Scientist: The target is a bacterial DUF3223 domain-containing protein: MPAKPVEIGSLSFARKGDANDFFRDMLYKYELGDKVTSKDAEILTHLMHMHPEATEKIGPGIESFSVRTADYGTRCFWVNRVDGTTEKFSFRACY

The starting nanobody, numbered sequentially along its chain, is: EVQLVESGGGLVQPGGSLRLSCTTSTSILSIGIMGWYRQAPGKQRELVASIFRSGMTFYADSMKGRFTISRDNARNTVFLEMNNLTTEDTAVYYCNAFLRGGDDRFGFYWGQGTQVTVSS

This is the structural model for those sequences.
């Protein structure tokens, strides 16, 4: 049976693996500490709403996203909130 | 720049209903995501509901079944229907929009807010 498509905003992927490749490539095109571009931020905002803990991750509102390290030194997206707080999130958890 | 104007707030008794409106100065078809947030006195602002350009909707768990987000593309307006209101719904409600971007500036925009007061 074919895998269920993954749809994120205007993006459509035939399978989870394709979405994983897309977001890994997005993640690795930035330097650590970079804010993501507005185009990528739109995609990540759609993605964030799909996270099982979307409400907690979004908090008081999204201001921007950055690429930073996570607990074990892995590269990760981070939401920067309007109140100055930040939080990491896994794109794999969102689909 | 997008300007967002909320309306429809006011005083309502517990169990009552209100409909909030948010009118944008630009076509909402050019906006990727619109949403409603609220901030109760002494509390952090929190997401209530979002609507994507595709028509997909998201609701915070505590609002499911009582609140409905919708839009009228022809009038550039997003609505929040609020039913079975309680005093815990008392807050300033803010409209929020994220512009679809071709430029590198982050495009989150906020309205001025509209007060909802639920009181006996």
């Amino acid at each position: 049976m074919p895998a269920k498509p993954v749809e994120i905003g205007s993006l459509s992927f035939a399978r989870k693996g394709d979405a994983n490749d897309f977001f890994r490539d997005m993640l690795y095109k930035y330097e650590l500490g970079d804010k993501v571009t507005s185009k990528d931020a739109e995609i990540l905002t759609h993605l964030m709403h799909m996270h099982p803990e979307a409400t907690e991750k979004i908090g008081p509102g999204i201001e921007s996203f950055s690429v930073r390290t996570a607990d074990y030194g892995t590269r990760c997206f981070w939401v920067n909130r309007v109140d100055g707080t930040t939080e990491k999130f896994s794109f794999r958890a969102c689909y | 720049e997008v300007q967002l104007v909320e309306s429809g707030g006011g005083l309502v008794q517990p169990g009552g209903s209100l409909r909030l409106s948010c009118t944008t100065s630009t076509s909402i078809l050019s906006i990727g995501i619109m949403g409603w947030y609220r901030q109760a006195p002494g509390k952090q602002r929190e997401l209530v509901a979002s609507i994507f350009r595709s028509g997909m909707t998201f609701y915070a768990d505590s609002m499911k079944g009582r609140f409905t987000i919708s839009r009228d593309n022809a009038r550039n307006t997003v609505f929040l229907e609020m039913n079975n209101l309680t005093t815990e719904d008392t807050a300033v409600y803010y409209c929020n929009a994220f512009l679809r971007g071709g430029d590198d500036r982050f495009g989150f925009y906020w309205g001025q807010g509209t007060q909802v007061t639920v009181s006996s």

Colleague: Every structure and effect here is a computed prediction, not a measurement.

Scientist: What is the expected affinity change for binder Phe52 to Asn, in CDR2?

Colleague: A large predicted decrease. Phe52 lies against the target's His46 and His49, and with Asn the binder cannot be placed reliably. A small amide probably cannot replace a broad ring against these histidines. The starting design remains the parent, the best design so far and the base for each swap.

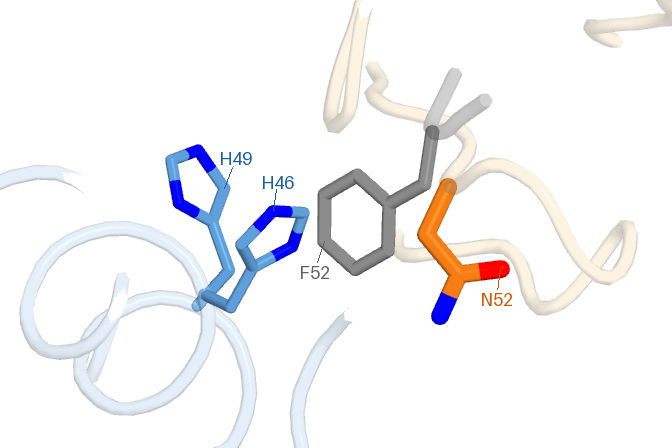
Binder Phe52 to Asn, with the old side chain in gray, the new one in orange, and target His46 and His49 in blue. Here and below, any dashes link polar atoms that lie close in one sampled model; some don't hold up in repeat predictions, and the text doesn't count them.

Scientist: If we changed Phe108 to Tyr in CDR3, would binding suffer?

Colleague: No, it is predicted to hold steady. Phe108 touches target Thr45, Ile62 and Glu63. Tyr still meets Ile62 and Glu63 and hydrogen-bonds to Thr45, with no evident benefit. The parent keeps Phe.

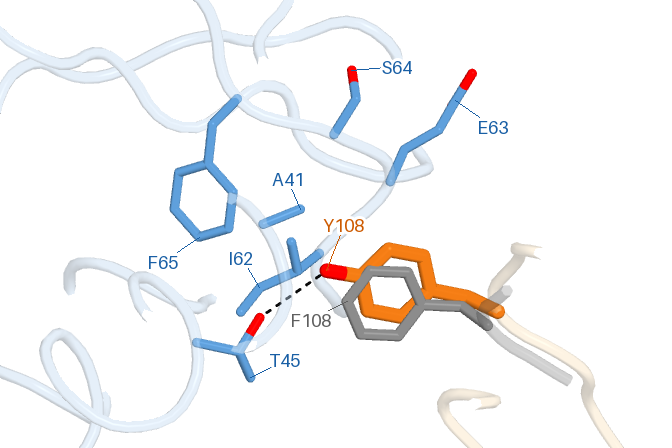
Binder Phe108 to Tyr, near target Thr45, Ile62 and Glu63.

Scientist: How does Phe58 to Asn, in CDR2, alter recognition of the target?

Colleague: Predicted recognition worsens, so Phe stays. Its packing against target His49 and Ala54 gives way to a hydrogen bond with the His49 backbone. Some contacts form elsewhere, but the losses include binder Arg100's salt bridge to target Glu42. The new bond seems a poor trade for the ring.

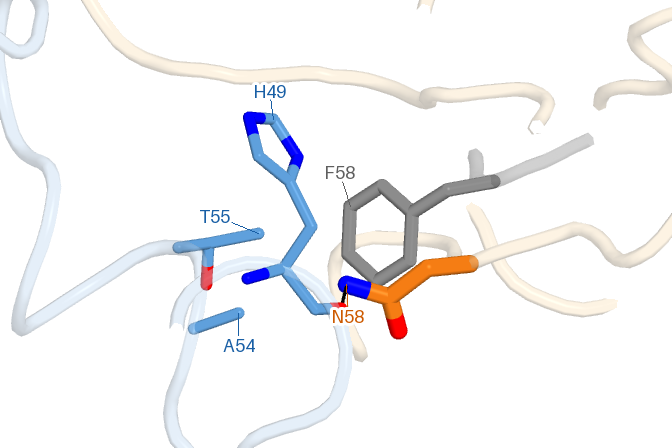
Binder Phe58 to Asn, near target His49, Ala54 and Thr55.

Scientist: Should I prioritize Ile33 to Asp, in CDR1, when choosing binders to make?

Colleague: No, predicted binding falls sharply. Ile33 rests on target Thr45 and His46, while the Asp variant has no dependable placement. Burying a charge where a hydrophobic side chain sat is probably costly.

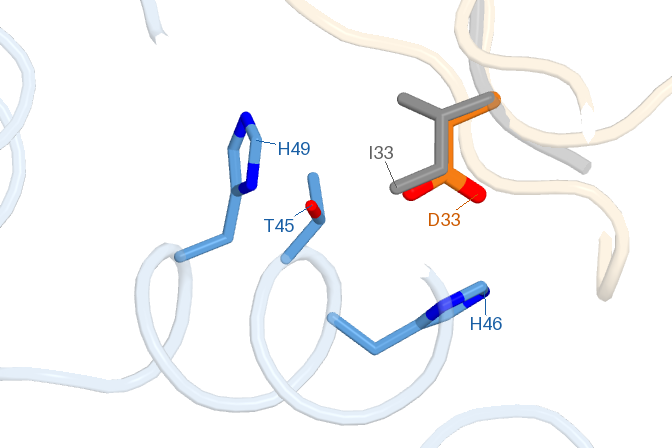
Binder Ile33 to Asp, overlaid on the parent's pose, with target Thr45, His46 and His49.

Scientist: Would Arg100 to Leu, in CDR3, disrupt binding?

Colleague: No, modelled binding looks undisturbed. Leu loses the salt bridge to target Glu42 but still lies against that residue, so the charge pair appears dispensable here. With nothing gained, Arg stays.

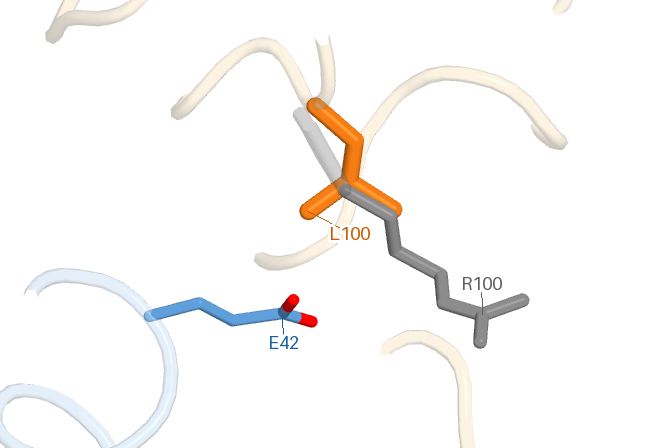
Binder Arg100 to Leu, beside target Glu42.

Scientist: Does binder Phe108 to Ala help or hurt?

Colleague: Neither, in the prediction. Ala gives up the contacts with target Thr45, Ile62 and Glu63. However, binder Phe98 shifts from target Ala41 and Glu42 to Ile62, and the backbone of binder Gly101 hydrogen-bonds to Glu42. That rearrangement may compensate. The parent is unchanged.

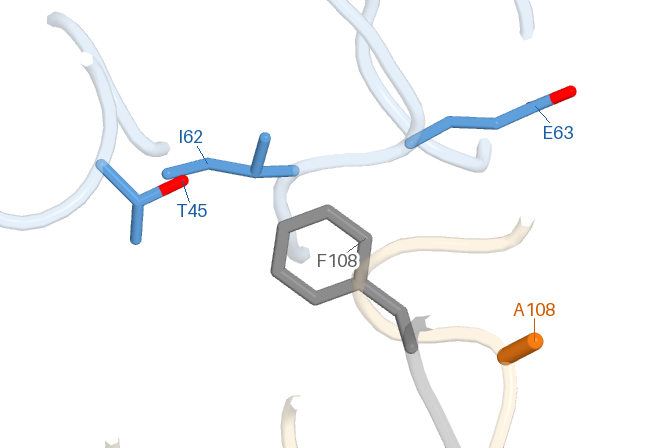
Binder Phe108 to Ala, with target Thr45, Ile62 and Glu63.

Scientist: What affinity change is expected for Met56 to Glu, in CDR2?

Colleague: A predicted increase, making this the new parent. Neither residue touches the target consistently. Binder Arg45, in the framework, gains a hydrogen bond to the backbone of target Pro60, but the contacts don't clearly explain the improvement.

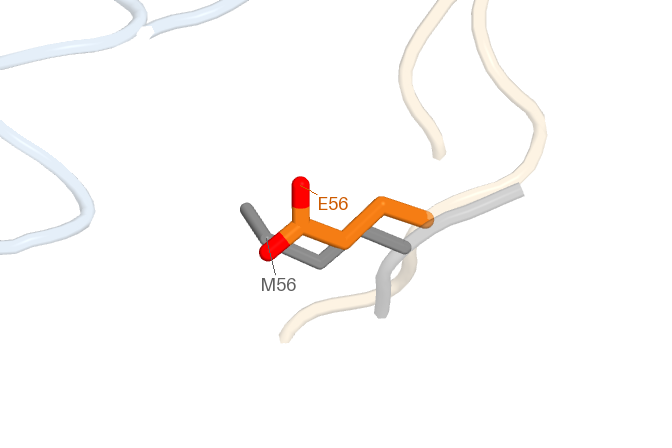
Binder Met56 to Glu, with no target residue close enough to draw.

Scientist: If the next step were Phe106 to Ser, in CDR3, would binding suffer?

Colleague: No, it is predicted to improve, and Ser joins Glu56 in the parent. Phe leans on target Ser38, whereas Ser hydrogen-bonds to it. The backbone of binder Gly101 also bonds to Ser38, while binder Phe108 leaves target Thr45. A smaller side chain may let the loop settle against this polar spot.

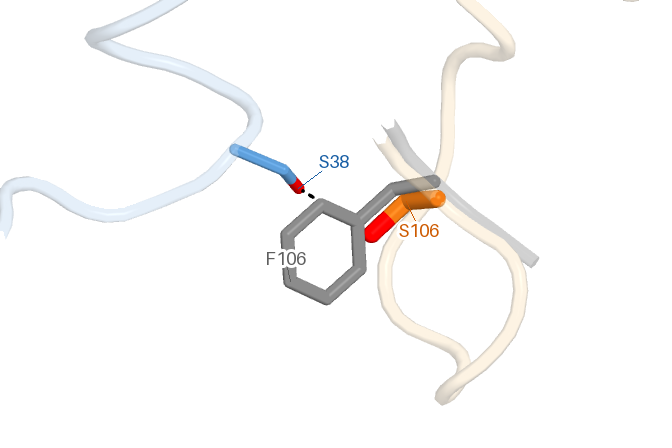
Binder Phe106 to Ser, beside target Ser38.

Scientist: How does binder Arg100 to Ile affect recognition?

Colleague: Modelled recognition worsens, so Arg stays. Ile loses the salt bridge and only grazes target Glu42. Binder Gly101 loses its bond to target Ser38, and binder Phe58 its contact with target Thr55. Since Leu is tolerated in an earlier parent, lost charge may not be the whole cause. Ile's branching near the backbone could suit this loop poorly.

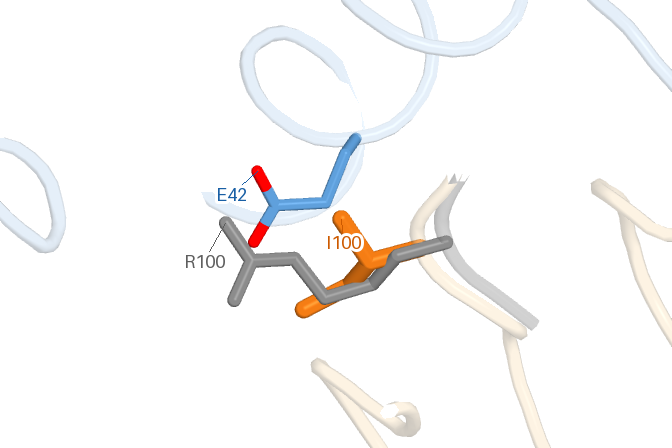
Binder Arg100 to Ile, beside target Glu42.

Scientist: Does binder Phe52 to Leu deserve priority?

Colleague: No, expected binding drops steeply. Leu still touches target His46 and His49. Binder Phe108 regains target Thr45, but binder Phe58 and Gly101 lose target Thr55 and Ser38, respectively. Those shifts hardly explain so large a drop. Together with Asn, this suggests that the histidines favor a flat aromatic partner.

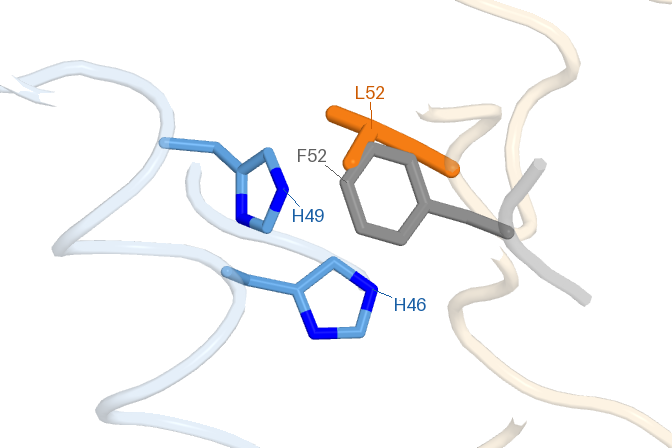
Binder Phe52 to Leu, with target His46 and His49.

Scientist: Would binder Ser106 to Gly disrupt binding?

Colleague: No, predicted binding is about the same. Gly lacks the hydroxyl for bonding to target Ser38 and scarcely reaches it. The earlier gain may therefore owe more to removing Phe's bulk than to Ser's own hydrogen bond. The parent keeps Ser.

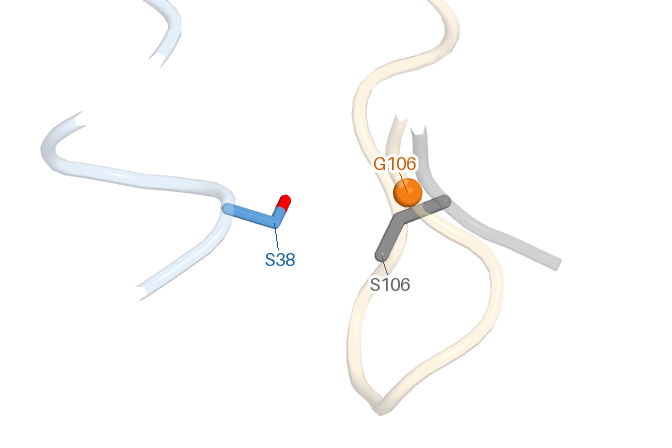
Binder Ser106 to Gly, beside target Ser38.

Scientist: Does binder Phe58 to Trp help or hurt?

Colleague: It helps predicted binding and is carried forward. Trp gives up target Thr55 but still covers His49 and Ala54, and adds a hydrogen bond to the His49 backbone. Binder Leu47 now meets target Ile58, and binder Glu56 hydrogen-bonds to target His46. Trp probably benefits from combining Phe's aromatic surface with the bond that Asn offers.

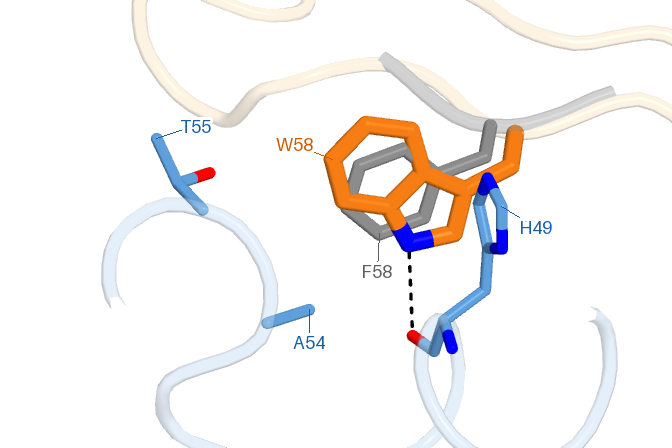
Binder Phe58 to Trp, near target His49, Ala54 and Thr55.

Scientist: What is the expected affinity change for binder Arg100 to Thr?

Colleague: None to speak of. In this parent, Arg touches target Ser38, Lys39 and Glu42. Thr loses Lys39 and replaces the Glu42 salt bridge with a hydrogen bond, which seems to be enough. The swap is not kept.

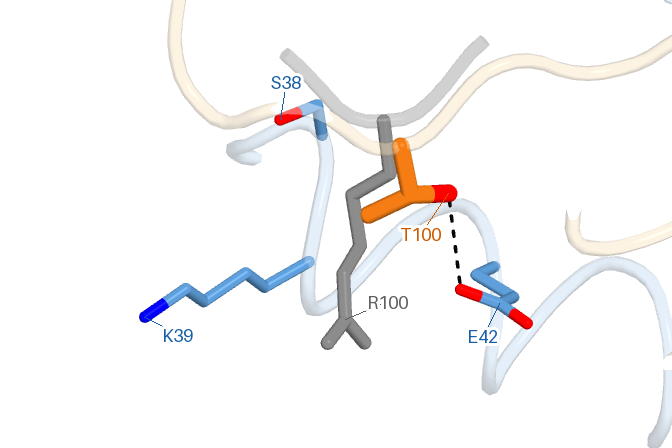
Binder Arg100 to Thr, with target Ser38, Lys39 and Glu42.

Scientist: If we changed binder Arg100 to Ser instead, would binding suffer?

Colleague: No, it is expected to hold. Like Thr, Ser touches target Ser38 and Glu42 and hydrogen-bonds to the latter. The backbone of binder Gly102 also bonds to Ser38. A hydroxyl may stand in for the charge, which could explain why Thr is tolerated despite branching like Ile, though their parents differ. Arg remains.

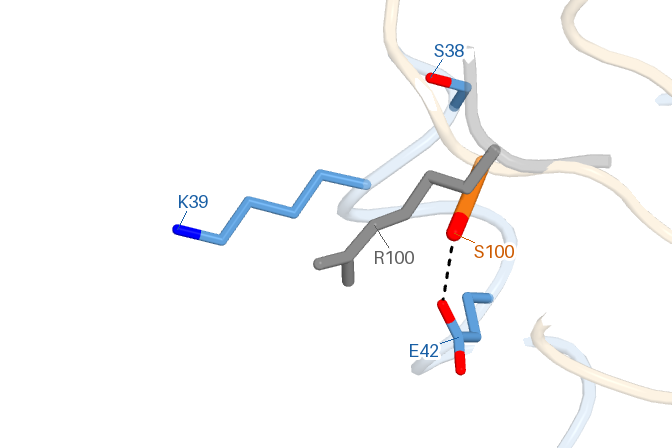
Binder Arg100 to Ser, with target Ser38, Lys39 and Glu42.

Scientist: How does Gly101 to Asp, in CDR3, alter recognition?

Colleague: Predicted recognition is essentially unchanged, and Gly stays. In this parent it only brushes target Ser38, and Asp makes no lasting contact, so there seems little to lose.

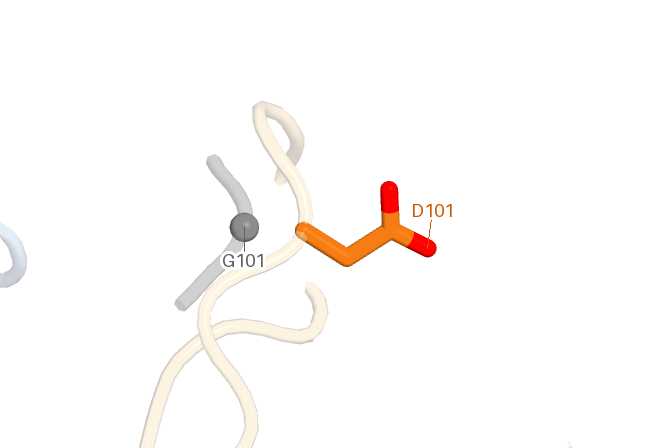
Binder Gly101 to Asp, with no target residue near enough to show.

Scientist: Should I prioritize binder Phe108 to Trp?

Colleague: No, computed binding falls a long way. The binder adopts a different pose, with Trp lying against target Glu7 and bonding to its backbone, instead of meeting Thr45, Ile62 and Glu63. Since Tyr and Ala are tolerated in the starting design, Trp may be too bulky for the original site.

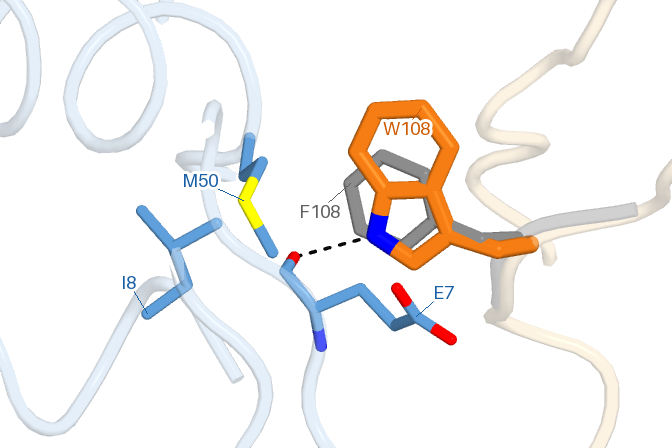
Binder Phe108 to Trp, with the old binder overlaid on the new pose, near target Glu7, Ile8 and Met50.

Scientist: Which design comes out best overall?

Colleague: The one carrying Met56 to Glu, Phe58 to Trp and Phe106 to Ser. It is predicted to bind far better than the start, with a confidently modelled interface.

Its sequence is: EVQLVESGGGLVQPGGSLRLSCTTSTSILSIGIMGWYRQAPGKQRELVASIFRSGETWYADSMKGRFTISRDNARNTVFLEMNNLTTEDTAVYYCNAFLRGGDDRSGFYWGQGTQVTVSS

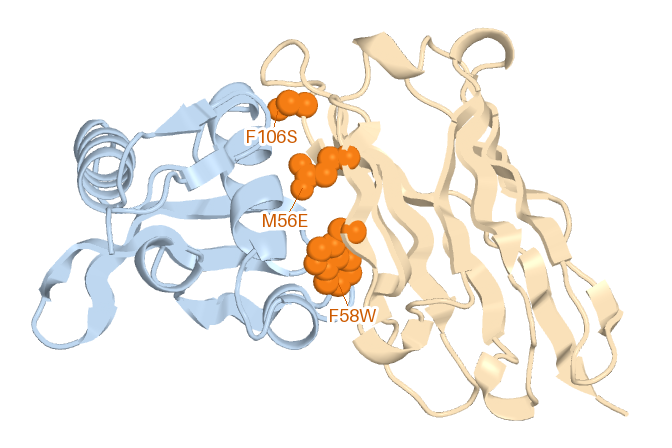
The final complex, with the target pale blue, the binder pale orange, and the changed side chains Glu56, Trp58 and Ser106 as orange spheres.

Scientist: So what does this target want from a binder?

Colleague: The predictions favor hydrophobic and aromatic cover for the target's helical Thr45, His46 and His49. That means Ile at binder position 33, Phe at 52, and Trp at 58, which both packs and hydrogen-bonds. The binder's framework residues Tyr37, Gln44, Arg45, Leu47 and Trp110 meet the target around Ile58, Pro60 and Gly61, though no swap tests them.

They also favor Glu at binder position 56 and a small residue at 106. Position 100, facing target Glu42, accepts Arg, Thr or Ser, and Leu in the starting design. They argue against Asp at 33, Asn or Leu at 52, Asn at 58, Ile at 100 and Trp at 108.